# Fitting an antibody to a BrnT family toxin

The surface this antibody covers, on a BrnT family toxin from Actinomycetes, is a stretch of β-strands bordered by helices and loops. It mixes hydrophobic side chains with polar and charged ones.

Target sequence: MTWTEESEDHIARHGVTPEEVQEALYTRPRWITPGRGETTLVFAMTDAGRYLLVVIAPAHDGGAYVVTARDLNDSERRTFRRKGR

Starting antibody Fv: VH: QVQLVQSGAEVKKPGSSVKVSCKASGYGLLIYVISWVRQAPGQGLEWIGGIFVLNGKTNYNAKFQGRVTITVDKSTTTAYMELSSLRSEDTAVYFCARYIPGVGTDDDVVWGQGTTVTVSS VL: DIQMTQSPSSLSASVGDRVTITCKASQSIIPAVAWYQQKPGKAPKFLIYAASSRASGVPDRFSGSGSGTDFTLTISSLQPEDFATYFCQQTLLYPETFGQGTKLEIK

Folding the sequences together gives this model.
């Protein structure tokens, strides 16, 4: 997983750490759906029970960039509970 | 604080082209989409298209496909929208907006002040 | 394409009133809905993202809700500065689409 300084600074404004993002990306349940452009939206939960949206995009090296991450709101959490596996 | 500053008003004849600029100040643009939206007099908002700055990927409203080109110059942090083969119904205020792609990820949405384009013979 | 159908198209109300504006999506969507306020000659002002999250600096009298196809913006106690046109937007898929607007006028 690849990061830019801009994206690391951005997620810090939401109080989200790179470690939480990595945990959310590898933890079930998850719901993954295409976003606008070439992005992928990952709705997930950390081991501590924090619900996150993670936005990723293709990286030049064949991996993926983290564009941003933030907490889900109540509407998003309700949708995630219906969809996540 | 981020501002999007657009180029000035344009008066154009039918059949010509217009190129509107949108310069970002204060922050980079890398993780953002720059979107273009227009509003004809007394009408609602109509999405024209956008560009994801990170990878240069553009998406256009099919209504404008073939007449619109959206570009970004990362070195000047300036986006451009060019609309060709202008008609009188293209008379509108053209806005740029910057936001993170995906599900409107936070309150990080910024709009430019708008550029009036008038197409008249 | 996802169409957003907004109602009512116009509304007259008094200061202190509670008003509700609705948007209906043409298909079920995740709550990728934004709401904007626009005054004549100005750019849209961002109010609500993700259906129910208030943008920074937006007063708490503005709230959003909804899921599936039905989304609402509520203003709990109208203030004089709230008379404007309001738009919803779906932000999930291209093409991005807006509701046609609701003009909120003082009675």
């Amino acid at each position: 997983m690849t990061w830019t300084e801009e994206s690391e600074d951005h997620i810090a404004r939401h109080g989200v750490t790179p470690e939480e993002v990595q945990e959310a990306l590898y933890t079930r349940p998850r719901w993954i759906t295409p976003g606008r452009g070439e992005t992928t939206l990952v709705f997930a939960m950390t081991d501590a029970g924090r619900y996150l949206l993670v936005v990723i995009a293709p990286a030049h090296d064949g991996g993926a960039y983290v564009v941003t991450a933030r907490d889900l709101n109540d509407s998003e959490r309700r949708t995630f509970r219906r969809k996540g596996r | 604080q981020v501002q999007l500053v657009q180029s000035g008003a344009e008066v154009k004849k039918p059949g010509s082209s217009v190129k509107v600029s949108c310069k970002a100040s204060g922050y980079g643009l890398l993780i953002y989409v720059i979107s273009w939206v227009r509003q004809a007099p007394g009408q609602g908002l109509e999405w024209i298209g956008g560009i994801f700055v990170l990878n240069g990927k553009t998406n256009y409203n099919a209504k404008f496909q073939g007449r619109v080109t959206i570009t970004v110059d990362k070195s000047t942090t300036t986006a451009y929208m060019e609309l060709s083969s202008l008609r009188s119904e293209d008379t509108a205020v053209y806005f740029c907006a910057r936001y993170i792609p995906g599900v409107g990820t936070d309150d990080d949405v910024v709009w430019g002040q708008g550029t009036t384009v008038t197409v008249s013979s | 394409d996802i169409q957003m159908t907004q109602s009512p198209s116009s509304l007259s109300a008094s200061v202190g009133d509670r008003v509700t504006i609705t948007c209906k999506a043409s298909q079920s969507i995740i709550p990728a809905v934004a709401w904007y306020q626009q005054k004549p000659g100005k750019a849209p002002k961002f109010l609500i993202y993700a259906a129910s999250s208030r943008a920074s600096g937006v007063p708490d009298r503005f709230s959003g809700s909804g899921s599936g196809t039905d989304f609402t913006l509520t203003i709990s106690s109208l203030q004089p500065e709230d008379f404007a046109t309001y738009f919803c937007q779906q932000t999930l898929l291209y093409p991005e689409t807006f509701g046609q607007g609701t003009k909120l006028e003082i009675k």

Every structure and effect on binding described here comes from computation, not experiment. HC and LC mark the antibody's heavy and light chains, untagged residues belong to the target, and numbering is sequential along each chain. Each candidate is built on, and compared with, the reference: the best design so far.

## 1. HC Gly104→Trp + HC Asp106→His

Is the predicted effect of HC Gly104→Trp + HC Asp106→His on affinity positive, negative, or null? Negative, and no reliable pose emerges. HC Gly104 only grazes Arg36 and Arg70, while HC Asp106 hydrogen-bonds to His10 and His14. Tryptophan may not fit, or histidine may break those bonds; the pair cannot tell us which.

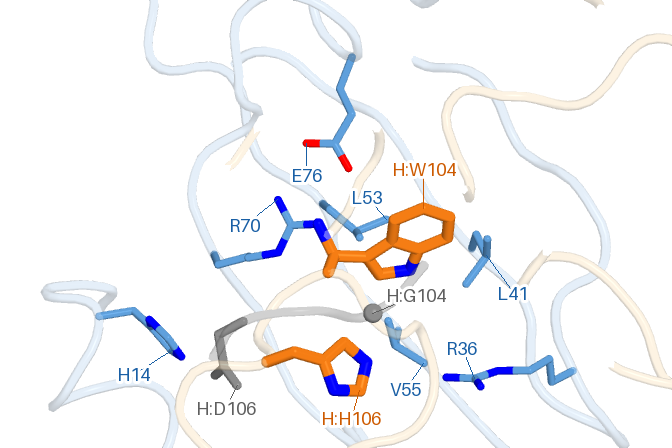
HC Gly104→Trp + HC Asp106→His near His14, Arg36 and Arg70, with old side chains gray, new ones orange and target residues blue. Each close-up shows one of several predicted models, with close polar atoms joined by dashes; the description keeps to bonds found in a majority of the models.

## 2. HC Thr105→Val

Would you expect HC Thr105→Val to hold the target more firmly? It is predicted to bind about as firmly, so the reference stays. Packing against Leu53 goes and HC Tyr27 meets Glu6. The hydrogen bond to Arg70 survives, as it uses the antibody's backbone and needs no hydroxyl.

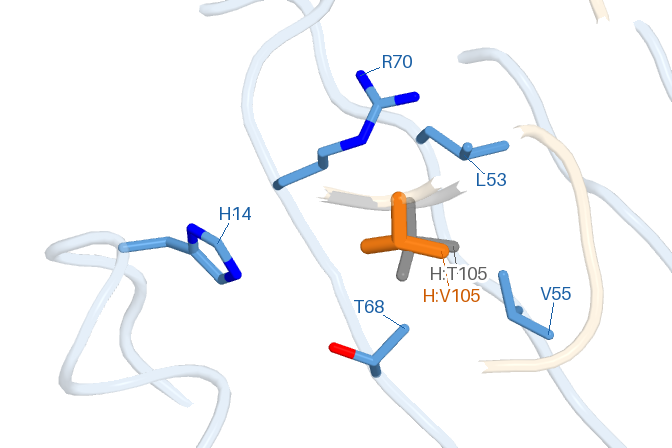
HC Thr105→Val beside Leu53 and Arg70.

## 3. HC Gly102→Arg

Does HC Gly102→Arg disrupt association? Yes, in the prediction, which yields no dependable pose. The backbone of this CDR-H3 glycine bonds to Arg36. A long, positive side chain plausibly crowds the site or repels the target's arginines.

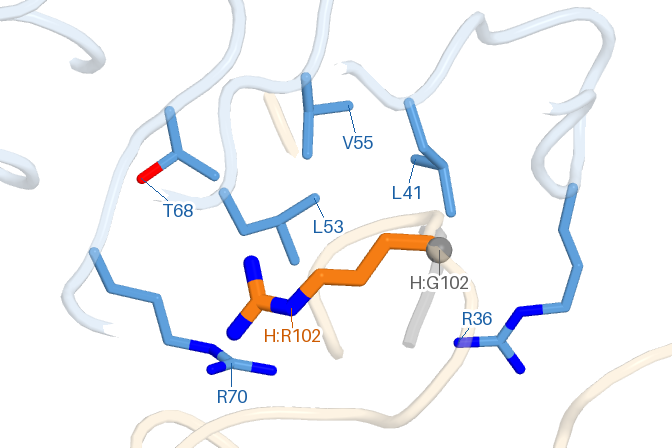
HC Gly102→Arg among Arg36, Leu41 and Arg70.

## 4. HC Val103→Pro

Does HC Val103→Pro raise predicted affinity, lower it, or leave it alone? It raises it, and this candidate becomes the reference. Valine rests on Leu41, whereas proline covers both Leu41 and Leu53 on the strands. The HC Gly104 backbone gains a bond to Arg70 and LC Leu93 meets Gly35, though HC Leu30 leaves Thr4. Proline's ring may hold CDR-H3 in a suitable shape.

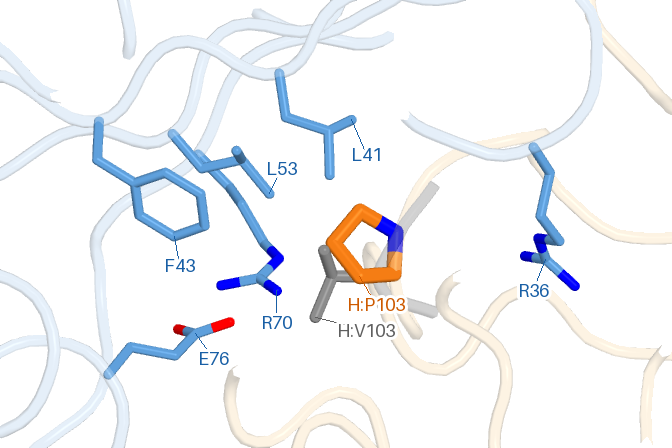
HC Val103→Pro with Leu41, Leu53 and Arg70.

## 5. LC Ser52→Asp + LC Thr91→Leu

Is the target held more firmly after LC Ser52→Asp + LC Thr91→Leu? Yes, modelled binding is firmer, and both changes carry forward. LC Asp52 keeps serine's hydrogen bonds to Asn73 and Ser75, adding packing against Asn73 and a bond to the Ser75 backbone, despite negative Asp74 nearby. LC Leu91 keeps its backbone bond to Arg36 and now also lies against it. Either change, or both, could explain the gain.

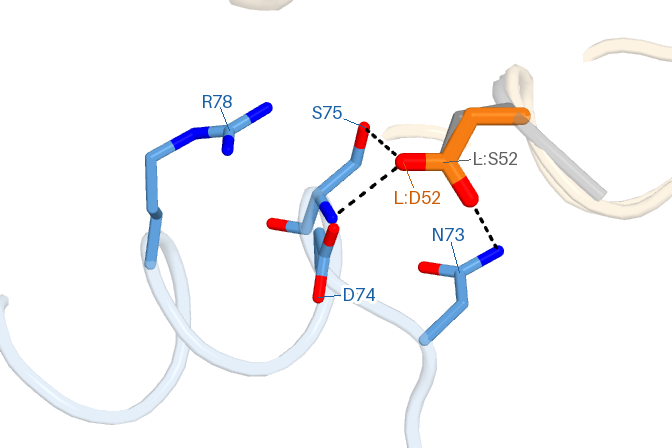
LC Ser52→Asp beside Asn73, Asp74 and Ser75.

## 6. HC Pro103→Ile

Does HC Pro103→Ile disturb association? Yes, predicted association weakens. Isoleucine still touches Leu41 and Leu53, but this position's backbone bond to Arg70 disappears, as does that from HC Pro101 to Arg36. With both valine and isoleucine behind proline, loop shape seems to matter beyond hydrophobic coverage.

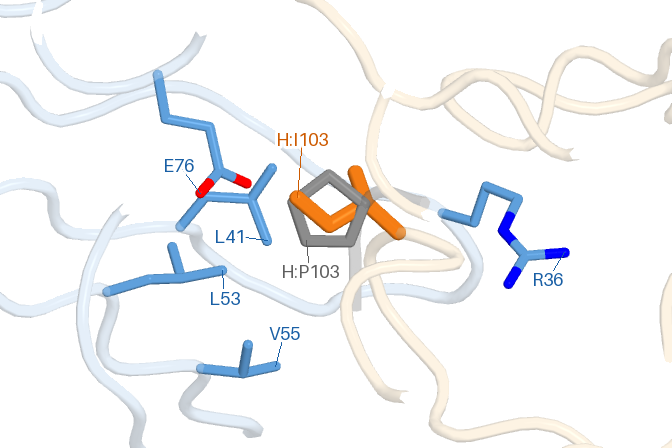
HC Pro103→Ile with Arg36, Leu41 and Leu53.

## 7. HC Asn55→Lys + LC Leu91→Thr

Which way, if any, does HC Asn55→Lys + LC Leu91→Thr move computed affinity? Down. HC Lys55 trades asparagine's contacts with His60 for a bond to the Pro58 backbone. LC Thr91 gives up packing against Arg36, and HC Phe52 leaves Ala57 and Val67. Lost packing is a plausible cause, but neither change can be singled out.

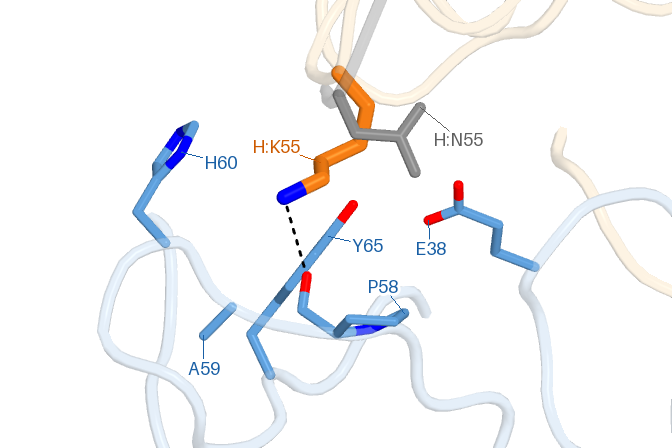
HC Asn55→Lys near Pro58, His60 and Tyr65.

## 8. LC Asp52→Arg

Do you think LC Asp52→Arg binds the target more firmly than the reference does? Predicted binding is far less firm. Arginine forms a salt bridge with Asp74, but forfeits the hydrogen bonds to Asn73 and Ser75 and approaches positive Arg78. Serine and aspartate both make those bonds, suggesting that the start of this helix suits a short, polar partner.

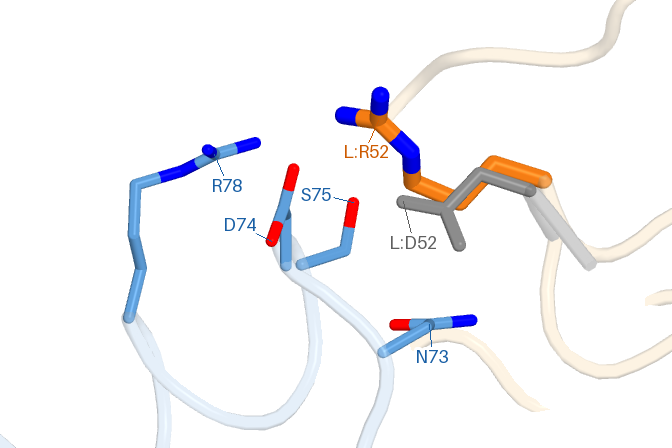
LC Asp52→Arg with Asn73, Asp74, Ser75 and Arg78.

## 9. LC Leu91→Phe

Is association disrupted by LC Leu91→Phe? Yes, as modelled. Phenylalanine keeps both kinds of contact with Arg36, and new contacts appear elsewhere, including a salt bridge from HC Asp107 to Arg13. HC Pro103 loses its backbone bond to Arg70, so the ring may nudge CDR-H3, but the contacts do not clearly explain the decline.

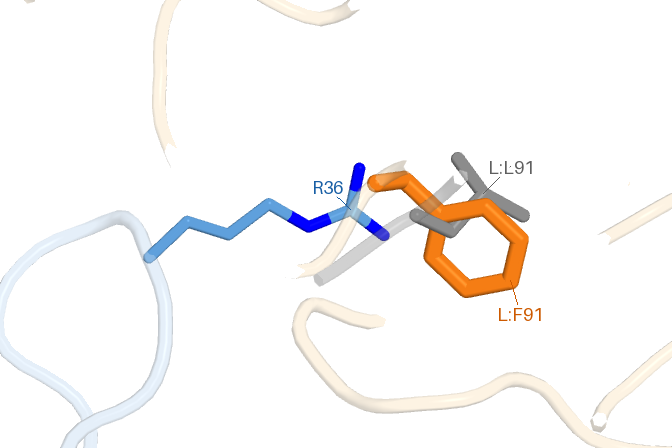
LC Leu91→Phe beside Arg36.

## 10. HC Asn55→Leu

Is the expected effect of HC Asn55→Leu on affinity positive, negative, or null? Positive, and the change joins the reference. This CDR-H2 position leaves His60 and settles against Glu38, Pro58 and Tyr65. The proline and tyrosine rings offer nonpolar surface that probably suits leucine better than a polar amide.

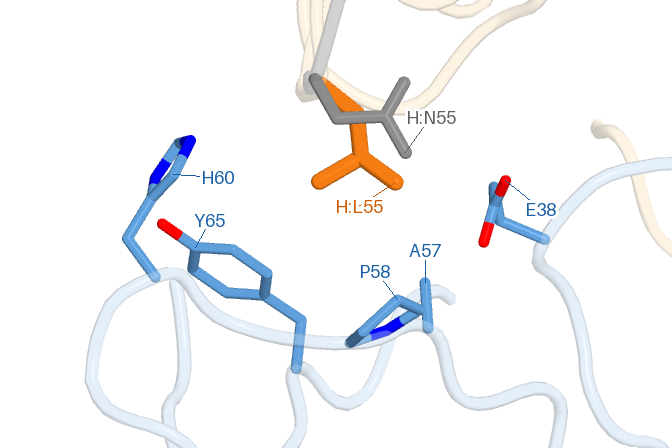
HC Asn55→Leu among Glu38, Pro58, His60 and Tyr65.

## 11. LC Glu96→Lys

Might LC Glu96→Lys leave the target more firmly bound? No, predicted binding is much weaker, with no trustworthy pose. The CDR-L3 glutamate forms a salt bridge with Arg36, and reversing its charge presumably turns attraction into repulsion.

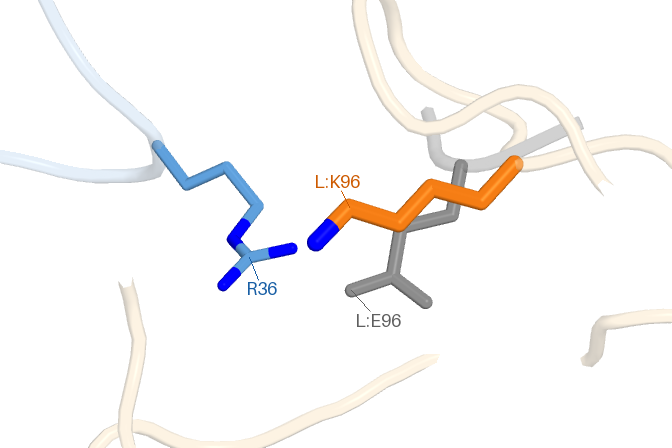
LC Glu96→Lys beside Arg36.

## 12. HC Leu55→Lys

Does HC Leu55→Lys interfere with association? Yes, computed association suffers. Lysine still touches Tyr65 and bonds to the Pro58 backbone, but loses leucine's packing against Glu38 and Pro58. HC Lys57 also loses its salt bridge with Glu38. Despite that nearby acid, nonpolar packing appears more useful here than another positive charge.

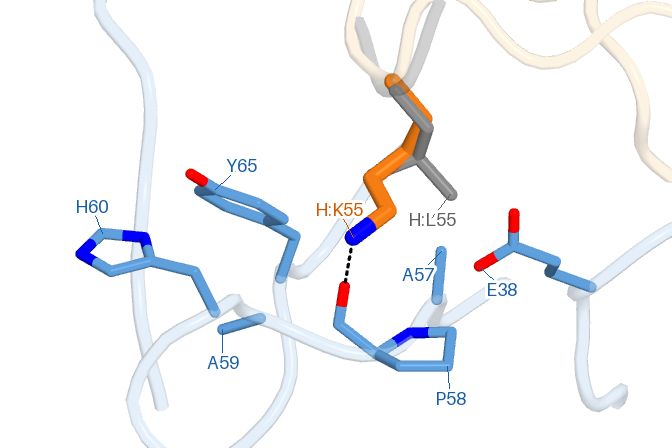
HC Leu55→Lys near Glu38, Pro58 and Tyr65.

## 13. HC Pro101→Tyr

Does predicted affinity rise, fall, or hold with HC Pro101→Tyr? It falls steeply. Proline sits against Thr39 and Val67 while its backbone bonds to Arg36. Tyrosine keeps only Thr39 of these and adds a bond to the Glu38 backbone, while HC Phe52 leaves Ala57 and Val67. The larger ring probably pries this region open.

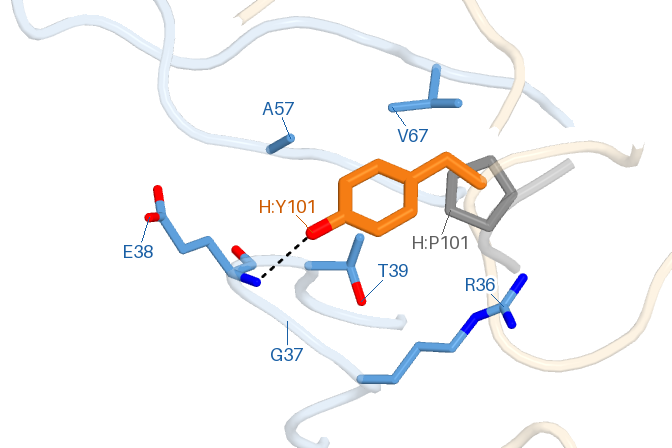
HC Pro101→Tyr among Arg36, Glu38, Thr39 and Val67.

## 14. HC Asp108→Ile

Would HC Asp108→Ile give a firmer grip? No, the modelled grip is looser. Aspartate touches His10 and forms a salt bridge with Arg13, whereas isoleucine finds no lasting contact. This helix face seems to prefer an acidic partner.

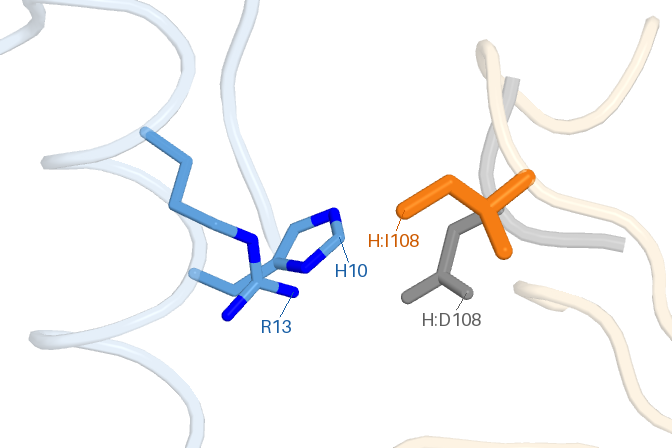
HC Asp108→Ile beside His10 and Arg13.

## 15. HC Tyr27→Gln + LC Tyr94→Gln

Does HC Tyr27→Gln + LC Tyr94→Gln disrupt association? Yes, it is predicted to. Neither residue at HC position 27 contacts the target consistently. LC Gln94 keeps tyrosine's contact with Arg36 but loses Gly37, and the backbone bond between LC Leu92 and Arg36 vanishes. That points toward the light chain, although the two changes are not separated.

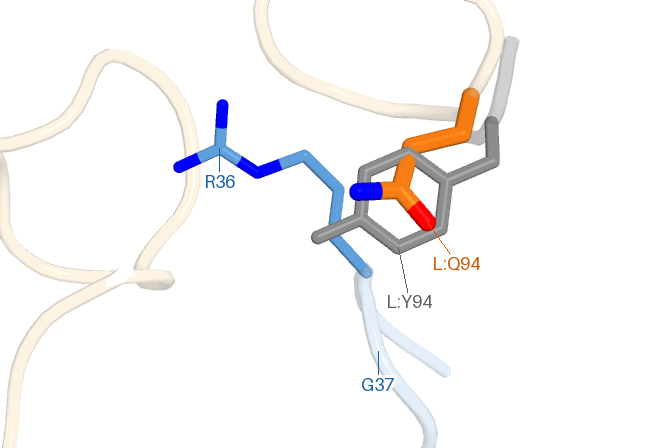
LC Tyr94→Gln with Arg36 and Gly37.

## 16. LC Ser53→His + LC Leu92→Tyr

Is LC Ser53→His + LC Leu92→Tyr positive, negative, or neutral for computed affinity? Strongly negative, and the antibody cannot be placed with confidence. In the reference, LC Ser53 hydrogen-bonds to Asn73, and LC Leu92 pairs backbone to backbone with Arg36. Either bulkier side chain could upset these close approaches.

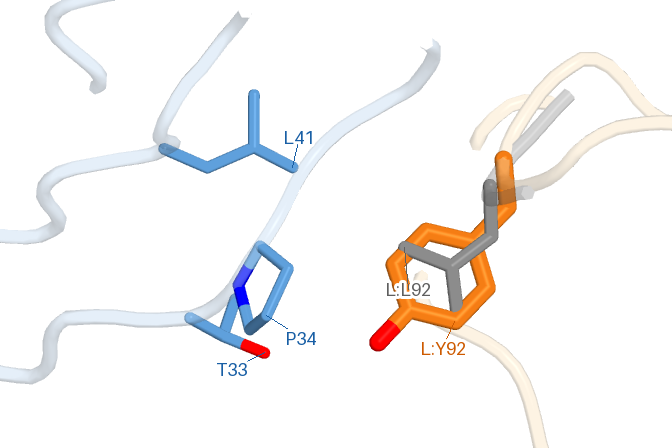
LC Leu92→Tyr near Thr33, Pro34 and Leu41.

## What this target wants

The best design carries HC Asn55→Leu + HC Val103→Pro + LC Ser52→Asp + LC Thr91→Leu. Its predicted binding is far better than the starting antibody's, with moderate confidence in the modelled interface.

Its sequence: VH: QVQLVQSGAEVKKPGSSVKVSCKASGYGLLIYVISWVRQAPGQGLEWIGGIFVLLGKTNYNAKFQGRVTITVDKSTTTAYMELSSLRSEDTAVYFCARYIPGPGTDDDVVWGQGTTVTVSS VL: DIQMTQSPSSLSASVGDRVTITCKASQSIIPAVAWYQQKPGKAPKFLIYAADSRASGVPDRFSGSGSGTDFTLTISSLQPEDFATYFCQQLLLYPETFGQGTKLEIK

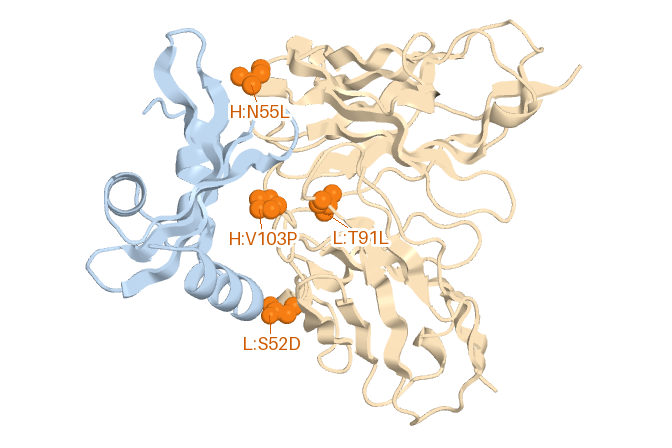
The whole final complex, with the target pale blue, the antibody pale orange and side chains that differ from the start as orange spheres.

The predictions favor a binder that surrounds Arg36 with backbone hydrogen bonds from both CDR3 loops and an acid at LC 96. Leucine at LC 91 and tyrosine at LC 94 add packing there, though their support comes largely from paired changes. Over the strands, the preference is for a compact proline, glycine and proline at HC 101 to 103, and for leucine at HC 55 against Pro58 and Tyr65.

At the helices, the predictions favor an acid at HC 108 facing Arg13, a short hydrogen-bonding residue at LC 52 and, less certainly, aspartate at HC 106 and serine at LC 53. They argue against bulky residues in the middle of CDR-H3, positive charge near Arg36, and a salt bridge to Asp74 that costs the hydrogen bonds to Asn73 and Ser75.